Design review of a minibinder against a Bacillus Rieske domain-containing protein

The starting design was an 86-residue minibinder that laid its fourth strand alongside a strand of the target, a Rieske domain-containing protein from Bacillus. All structures and binding changes described here were computed, not measured.

Target sequence: MNRQDFFKEMRKGLFSTIRTVSEPFVDEEIEKLEKTADSMLGIRWMFVCQMDTEFSKVNEYFINGKPIYIIHANGNMRALSGICPSCSNLLNLSNLLLTCKCFNCSKDYNFQTESGNLAFEELPILLKSGGYYIGLKR

Starting design: MKIIFEYEKDGLKVTTTLMNKDVVQIKIRIGDNPEDYFSIYATKKQAERMKASGLSGLSEFKKYGFKNYPQLKRLVKIGLDLFLAQ

Structure prediction before any mutation:
Amino acid sequence: MNRQDFFKEMRKGLFSTIRTVSEPFVDEEIEKLEKTADSMLGIRWMFVCQMDTEFSKVNEYFINGKPIYIIHANGNMRALSGICPSCSNLLNLSNLLLTCKCFNCSKDYNFQTESGNLAFEELPILLKSGGYYIGLKR
Amino acid sequence: MKIIFEYEKDGLKVTTTLMNKDVVQIKIRIGDNPEDYFSIYATKKQAERMKASGLSGLSEFKKYGFKNYPQLKRLVKIGLDLFLAQ
């Protein structure tokens, strides 16, 4: 770690501490507005897993009666619906091959090569106190 | 969620789980690494379609040296049959 990286880490830690102490009341008011907006938009936040979860590149969950894929790649987290957007069939996953396929449409996607003709419905994902949540339309 | 069929022998594990009354999961693990698996979710309509096709969607598994590919198809079909009987 060079001196510039060390200074950035220290500043980041100090900034985070100041925000924690000074923001509790503002955060509560903003959270209330966010919940109201989500309700108006018909979004329901569903718990997926705890913060300390060790993610593979592709991670499979079953939430609210449907499969959900959490993709951890290239420093990013994405949530994908496990329902084919073309025919509404449930998708199939090979975690060994890192591929997903709709057997009805014969469309597929390879998460390792980032190629294929299966288009996914992307879901909102956020990290809250207590863990990761995904947004599902009502 | 209820396991309704399970088979484990010679590095092949096939688990059929009734996720709810409408959805089955068939999980296929090869070898000892729990991360090396295939996951099939199906509704009853999808299960019927898979059976009618002779489980043609499983042909991808031939490429991974499954000496027992016909046995894998039989195990998956057992799980689908049990699910459809629910």
């Amino acid at each position: 770690m060079n001196r510039q990286d060390f200074f950035k880490e220290m500043r980041k830690g100090l900034f985070s501490t100041i925000r924690t102490v000074s923001e509790p009341f503002v955060d509560e008011e903003i959270e209330k507005l966010e919940k109201t907006a989500d309700s108006m938009l018909g979004i329901r936040w569903m718990f997926v897993c705890q913060m300390d979860t060790e993610f593979s590149k592709v991670n499979e969950y079953f939430i609210n009666g449907k499969p959900i894929y959490i993709i951890h790649a290239n420093g990013n987290m994405r949530a994908l619906s496990g329902i084919c957007p073309s025919c509404s069939n449930l998708l199939n996953l090979s975690n060994l091959l890192l591929t997903c396929k709709c057997f009805n449409c014969s469309k597929d996607y390879n998460f390792q090569t980032e190629s294929g003709n299966l288009a996914f419905e992307e879901l909102p994902i956020l990290l809250k106190s207590g863990g990761y949540y995904i947004g599902l339309k009502r | 969620m209820k396991i309704i069929f399970e088979y484990e022998k010679d590095g092949l594990k096939v688990t059929t789980t009734l996720m709810n009354k409408d959805v089955v999961q068939i999980k296929i693990r090869i070898g000892d690494n729990p991360e090396d698996y295939f996951s099939i979710y199906a509704t009853k309509k999808q299960a019927e379609r898979m059976k009618a096709s002779g489980l043609s969607g499983l042909s991808e598994f031939k490429k991974y040296g499954f000496k027992n590919y016909p046995q894998l198809k039989r195990l998956v079909k057992i799980g689908l049959d049990l699910f459809l009987a629910q």

Binder Tyr37 and Ser39 paired through the backbone with target Asn95 and Leu93. On one side, binder Met19, Val23 and Tyr41 covered a patch formed by target Phe62, Pro67 and Leu90. On the other, binder Phe38 and Tyr64 met target Leu96 and Leu97, and the binder's Glu60 formed a salt bridge with target Lys101. Below, mutations always refer to the binder, and the parent sequence is the best design up to that point.

The first design, N20D, changed an asparagine that grazed target Phe62 and Gly65. It was predicted to bind about as well as the parent sequence, which was kept. Asp20 rested against Phe62, with no evident benefit from its charge.

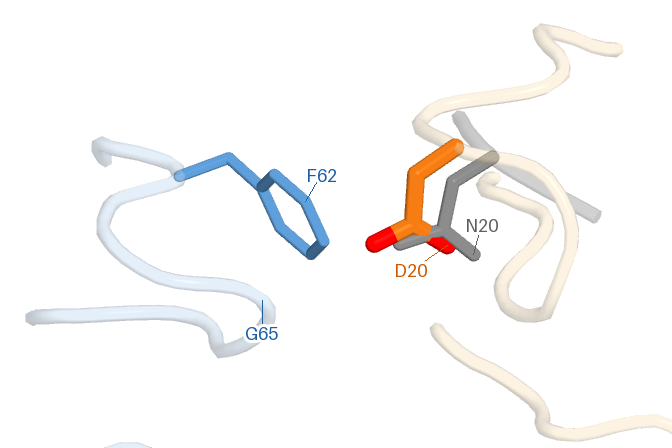
N20D beside target Phe62 and Gly65, with the old side chain gray, the new one orange and target residues blue. Each close-up shows one of several predicted models, with close polar atoms joined by dashes; only those that persist from model to model count as bonds in the text.

M19I/F38L replaced the methionine on target Phe62 and the phenylalanine on target Ser94 and Leu96. Set against the parent sequence, it was predicted to be a far weaker binder and was dropped. No reliable pose emerged. Reshaping two hydrophobic contacts at once may have loosened the fit, but their effects could not be separated.

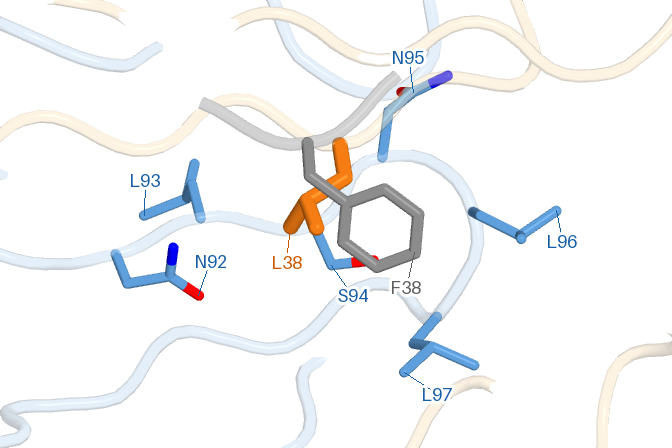
F38L and the target segment from Asn92 to Leu97.

R29E/F61Y altered residues in the third strand and second helix, neither in steady contact with the target. The modelled interaction benefited, and this became the parent sequence. Glu29 stayed clear of the target and Tyr61 only brushed target Phe103, so the contacts did little to explain the gain.

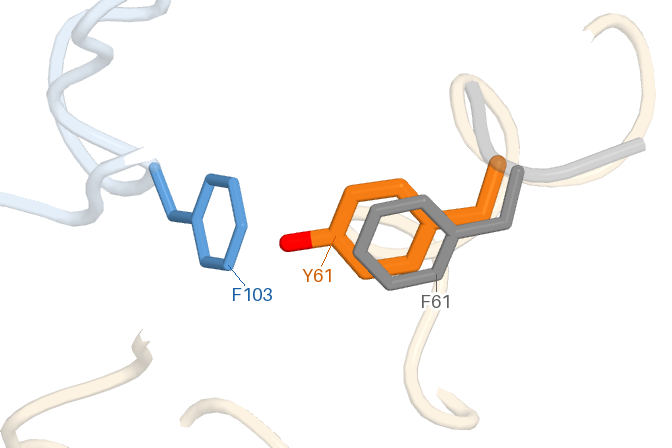
F61Y near target Phe103.

G57P replaced a second-helix glycine that lay just within reach of target Phe103. Predicted binding strength seemed level with the parent sequence, and the mutation was not kept. Pro57 packed against Phe103 while binder Met50 lost contact with it, perhaps an even exchange.

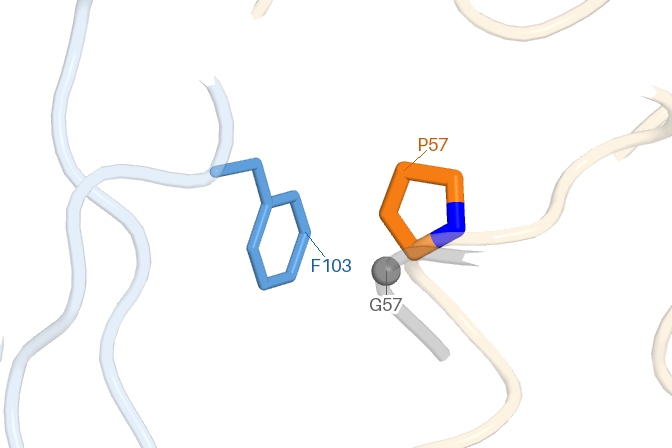
G57P near target Phe103.

V23F enlarged a third-strand valine that sat against target Phe62 and Leu90. Binding was expected to fall sharply, and the design was discarded. It could not be placed on the target with confidence, plausibly because the space that fitted valine had no room for a ring.

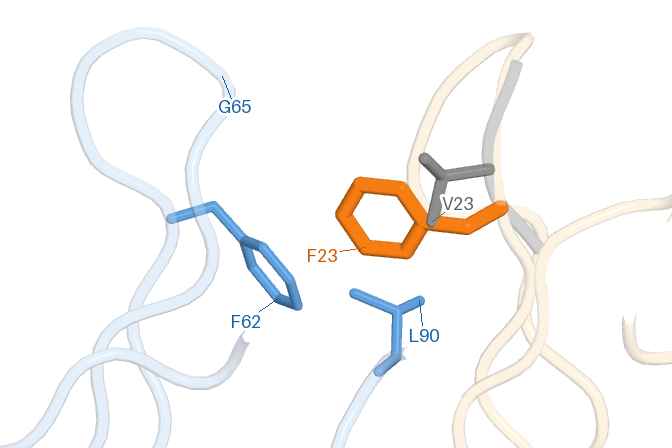
V23F with target Phe62, Gly65 and Leu90.

Y41W changed the fourth-strand tyrosine lying on target Glu60, Phe62, Pro67 and Leu90. With it, the binder was predicted to hold the target more tightly, and it joined the parent sequence. Trp41 kept the hydrophobic contacts and a backbone hydrogen bond to target Asn92, and added a hydrogen bond to target Glu60. Binder Asn20 settled onto Phe62, while Met50 left Phe103. The indole probably suited this site by pairing a broad nonpolar face with a donor for the neighboring acid.

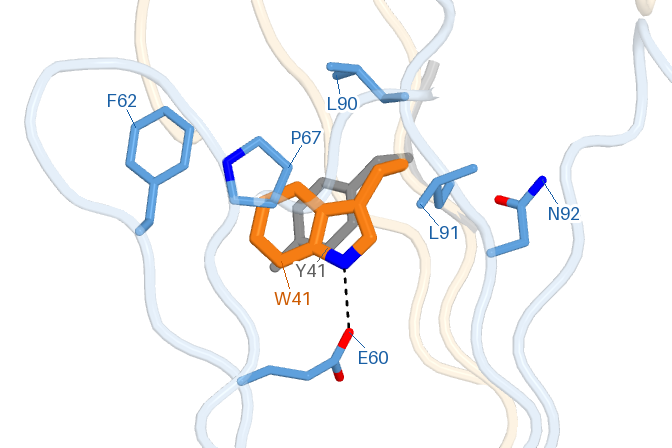
Y41W among target Glu60, Phe62, Pro67, Leu90 and Asn92.

F38Y added a hydroxyl to the ring that touched target Ser94 and Leu96. This variant was predicted to bind worse and was set aside. Tyr38 kept Ser94 but lost Leu96, suggesting that the more polar ring sat less comfortably beside the leucine in this sequence.

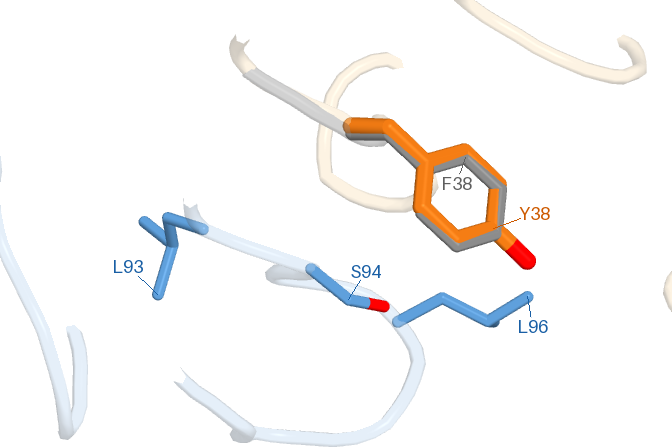
F38Y with target Leu93, Ser94 and Leu96.

M19P/S39N replaced the methionine on target Phe62 and the serine that hydrogen-bonded to target Glu60 and paired with Leu93. It was computed to be a much weaker binder and was dropped. Both new residues kept those contacts, and Asn39 also pressed against Glu60. Among other shifts, binder Asn20 lost Phe62 and Tyr37 lost Leu93. Proline may have distorted the second strand, or asparagine may have crowded the interface.

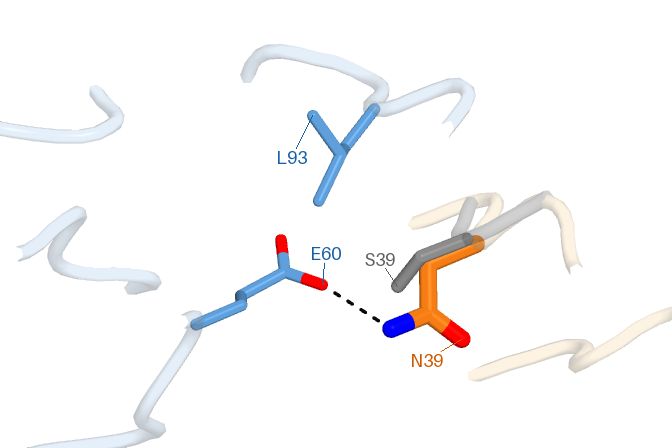
S39N with target Glu60 and Leu93.

D36I/T43V put nonpolar side chains in place of the aspartate on target Leu96 and the loop threonine on target Leu90. The predicted interaction suffered, so neither was retained. Each still touched its leucine, but binder Glu35 lost its hydrogen bond to target Ser56. Added hydrophobicity apparently brought nothing to offset that loss.

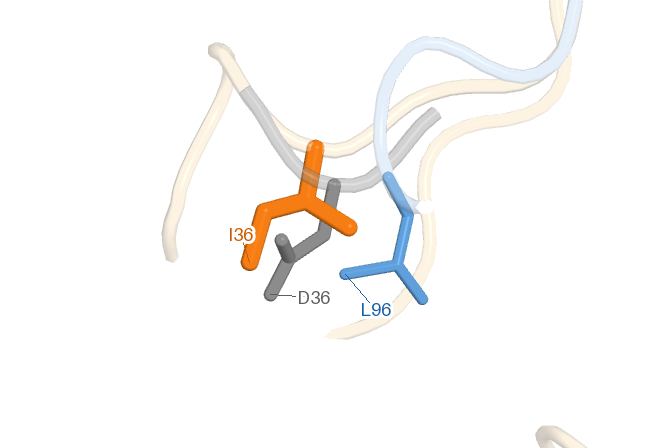
D36I beside target Leu96.

Q25R/G57P combined the earlier proline, near target Phe103, with a change to a third-strand glutamine that scarcely reached target Glu60. Predicted binding strength was higher, and both mutations entered the parent sequence. Arg25 formed a salt bridge with target Glu60, and Pro57 packed against Phe103. Since proline alone had been neutral in an earlier background, the salt bridge was a plausible explanation, though arginine was never tried alone.

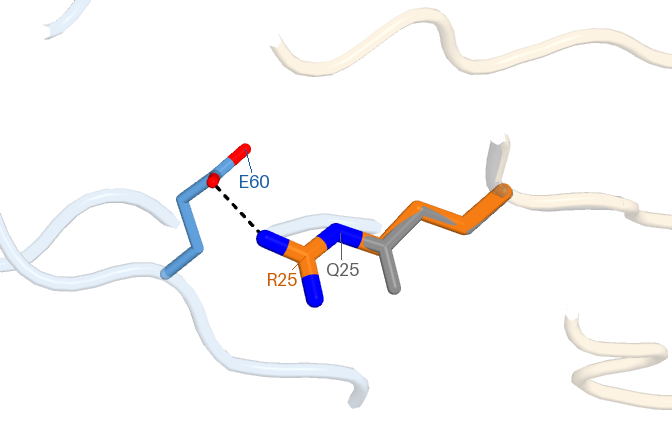
Q25R beside target Glu60.

F38Y/Y64D revisited the phenylalanine on target Ser94 and Leu96 and replaced the loop tyrosine on target Leu96 and Leu97. Binding was expected to stay about level, and the parent sequence stood. Tyr38 kept both contacts this time, whereas Asp64 reached only Leu96. Binder Ile40 gained target Asn92, and Tyr61 lost Phe103. The cost of Tyr38 therefore seemed to depend on its surroundings.

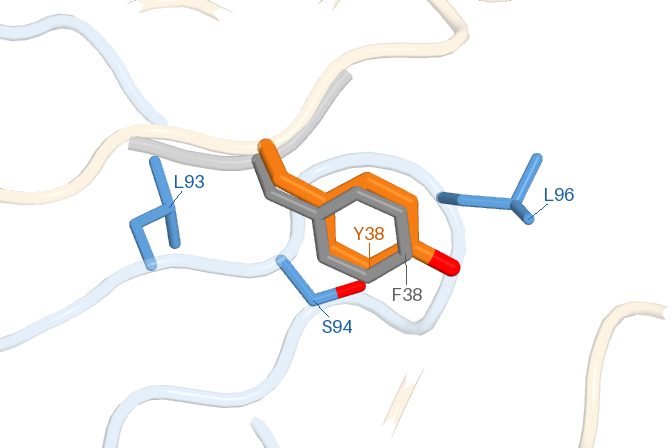
F38Y against target Leu93, Ser94 and Leu96.

E60Y replaced the binder glutamate that bridged to target Lys101. The binder was predicted to hold the target more loosely, and the mutation was not kept. Tyr60 lay against Lys101 and hydrogen-bonded to target Asp108. Binder Tyr37 gained a backbone bond to target Leu96, while Tyr64 lost that residue. The new contacts apparently could not make up for the missing charge pair.

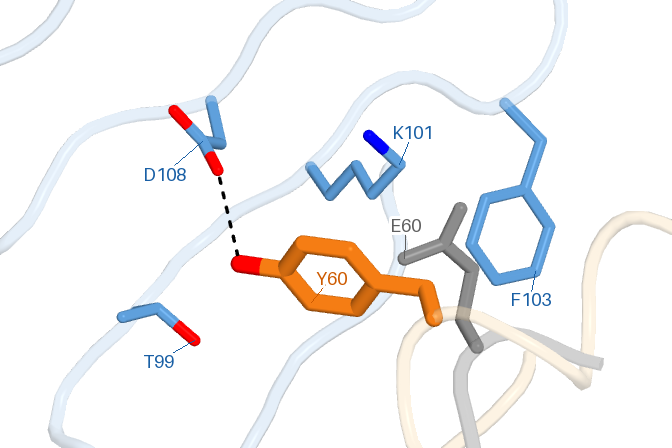
E60Y with target Thr99, Lys101, Phe103 and Asp108.

N20D/K51I changed the asparagine now resting on target Phe62 and a first-helix lysine with no steady target contact. It was expected to bind worse and was dropped. Asp20 stayed on Phe62, and Ile51 remained off the target. Binder Tyr37 traded target Leu93 for a hydrogen bond to the Val58 backbone, and Trp41 reached target Tyr69. These shifts offered no clear cause, and N20D had been neutral only in a different background.

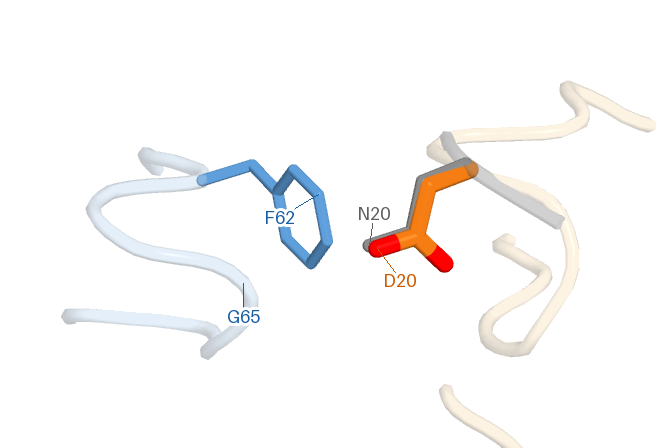
N20D with target Phe62 and Gly65.

E60D shortened the binder acid paired with target Lys101. It was modelled as a roughly equivalent binder, so glutamate stayed. Asp60 gave up some packing but preserved the salt bridge. Taken with E60Y, this suggested that charge mattered more than length.

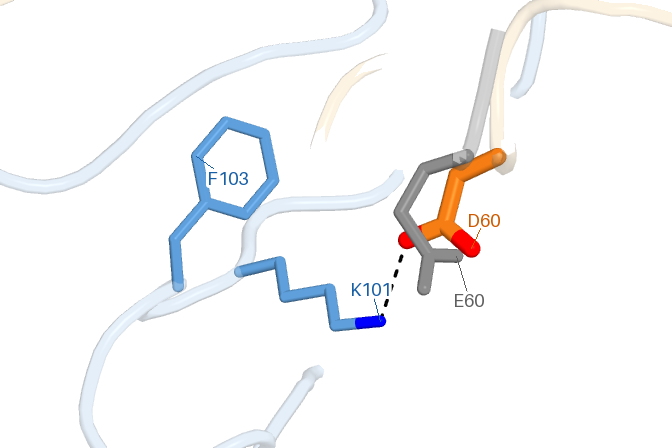
E60D near target Lys101 and Phe103.

V24A trimmed a third-strand valine that made no lasting target contact. The predicted interaction was essentially unaffected, and the parent sequence was kept. Ala24 made none either, consistent with a position outside the interface.

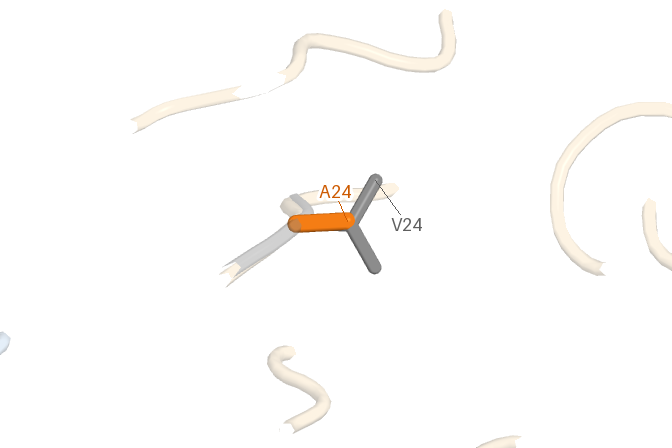
V24A, with no target residue close enough to be drawn.

D36M/Q46N replaced the aspartate on target Leu96 and the first-helix glutamine that lay on target Asn89 and Leu90 and hydrogen-bonded to the Leu90 backbone. Predicted binding strength was far lower, and the design was discarded. Met36 still touched Leu96, but Asn46 made only a hydrogen bond to Asn89. The shorter amide probably could not reach Leu90, although the loss of Asp36 may also have contributed.

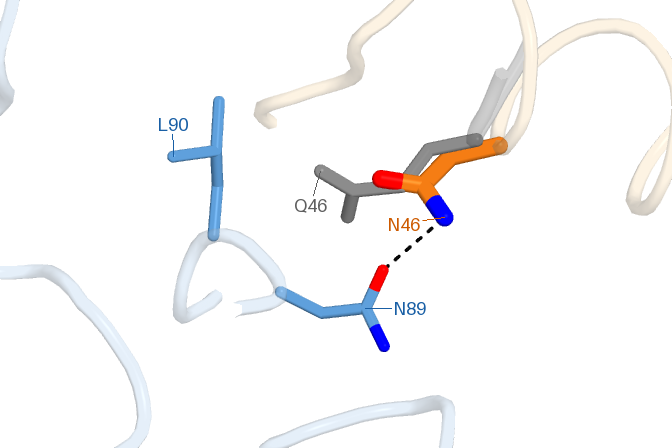
Q46N with target Asn89 and Leu90.

The best design overall carried Q25R/R29E/Y41W/G57P/F61Y. It had a confidently modelled interface and was predicted to bind far better than the starting design.

Final design: MKIIFEYEKDGLKVTTTLMNKDVVRIKIEIGDNPEDYFSIWATKKQAERMKASGLSPLSEYKKYGFKNYPQLKRLVKIGLDLFLAQ

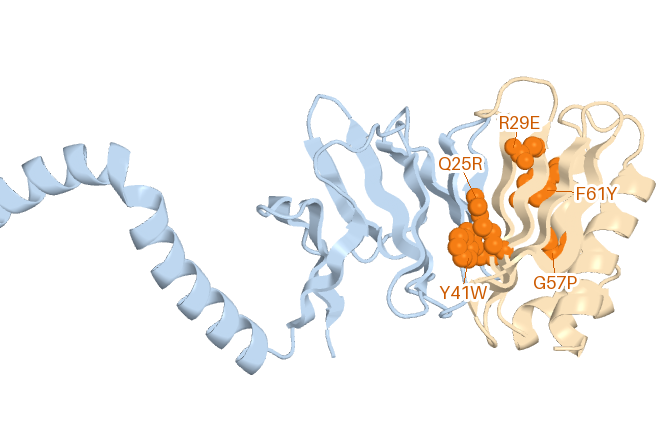
The final complex, with the target pale blue, the binder pale orange and side chains that differ from the start as orange spheres.

For this target, the predictions favored a strand paired with target Leu93 and Asn95, flanked by well-fitted hydrophobic side chains. The patch at target Phe62, Pro67 and Leu90 suited tryptophan at binder position 41 and a compact valine at 23. Target Glu60 was well served by donors and positive charge from binder Ser39, Trp41 and Arg25, while target Lys101 called for an acid of either length at binder position 60. Binder Pro57 and Tyr61 covered target Phe103, though neither was shown to help alone.

The predictions argued against a bulky ring at binder position 23 and against losing the acid at 60, and gave no reason to replace Phe38 with tyrosine. They also favored keeping binder Met19, Asp36, Ser39, Thr43 and Gln46, although these were changed only in paired mutations, which left their individual importance uncertain.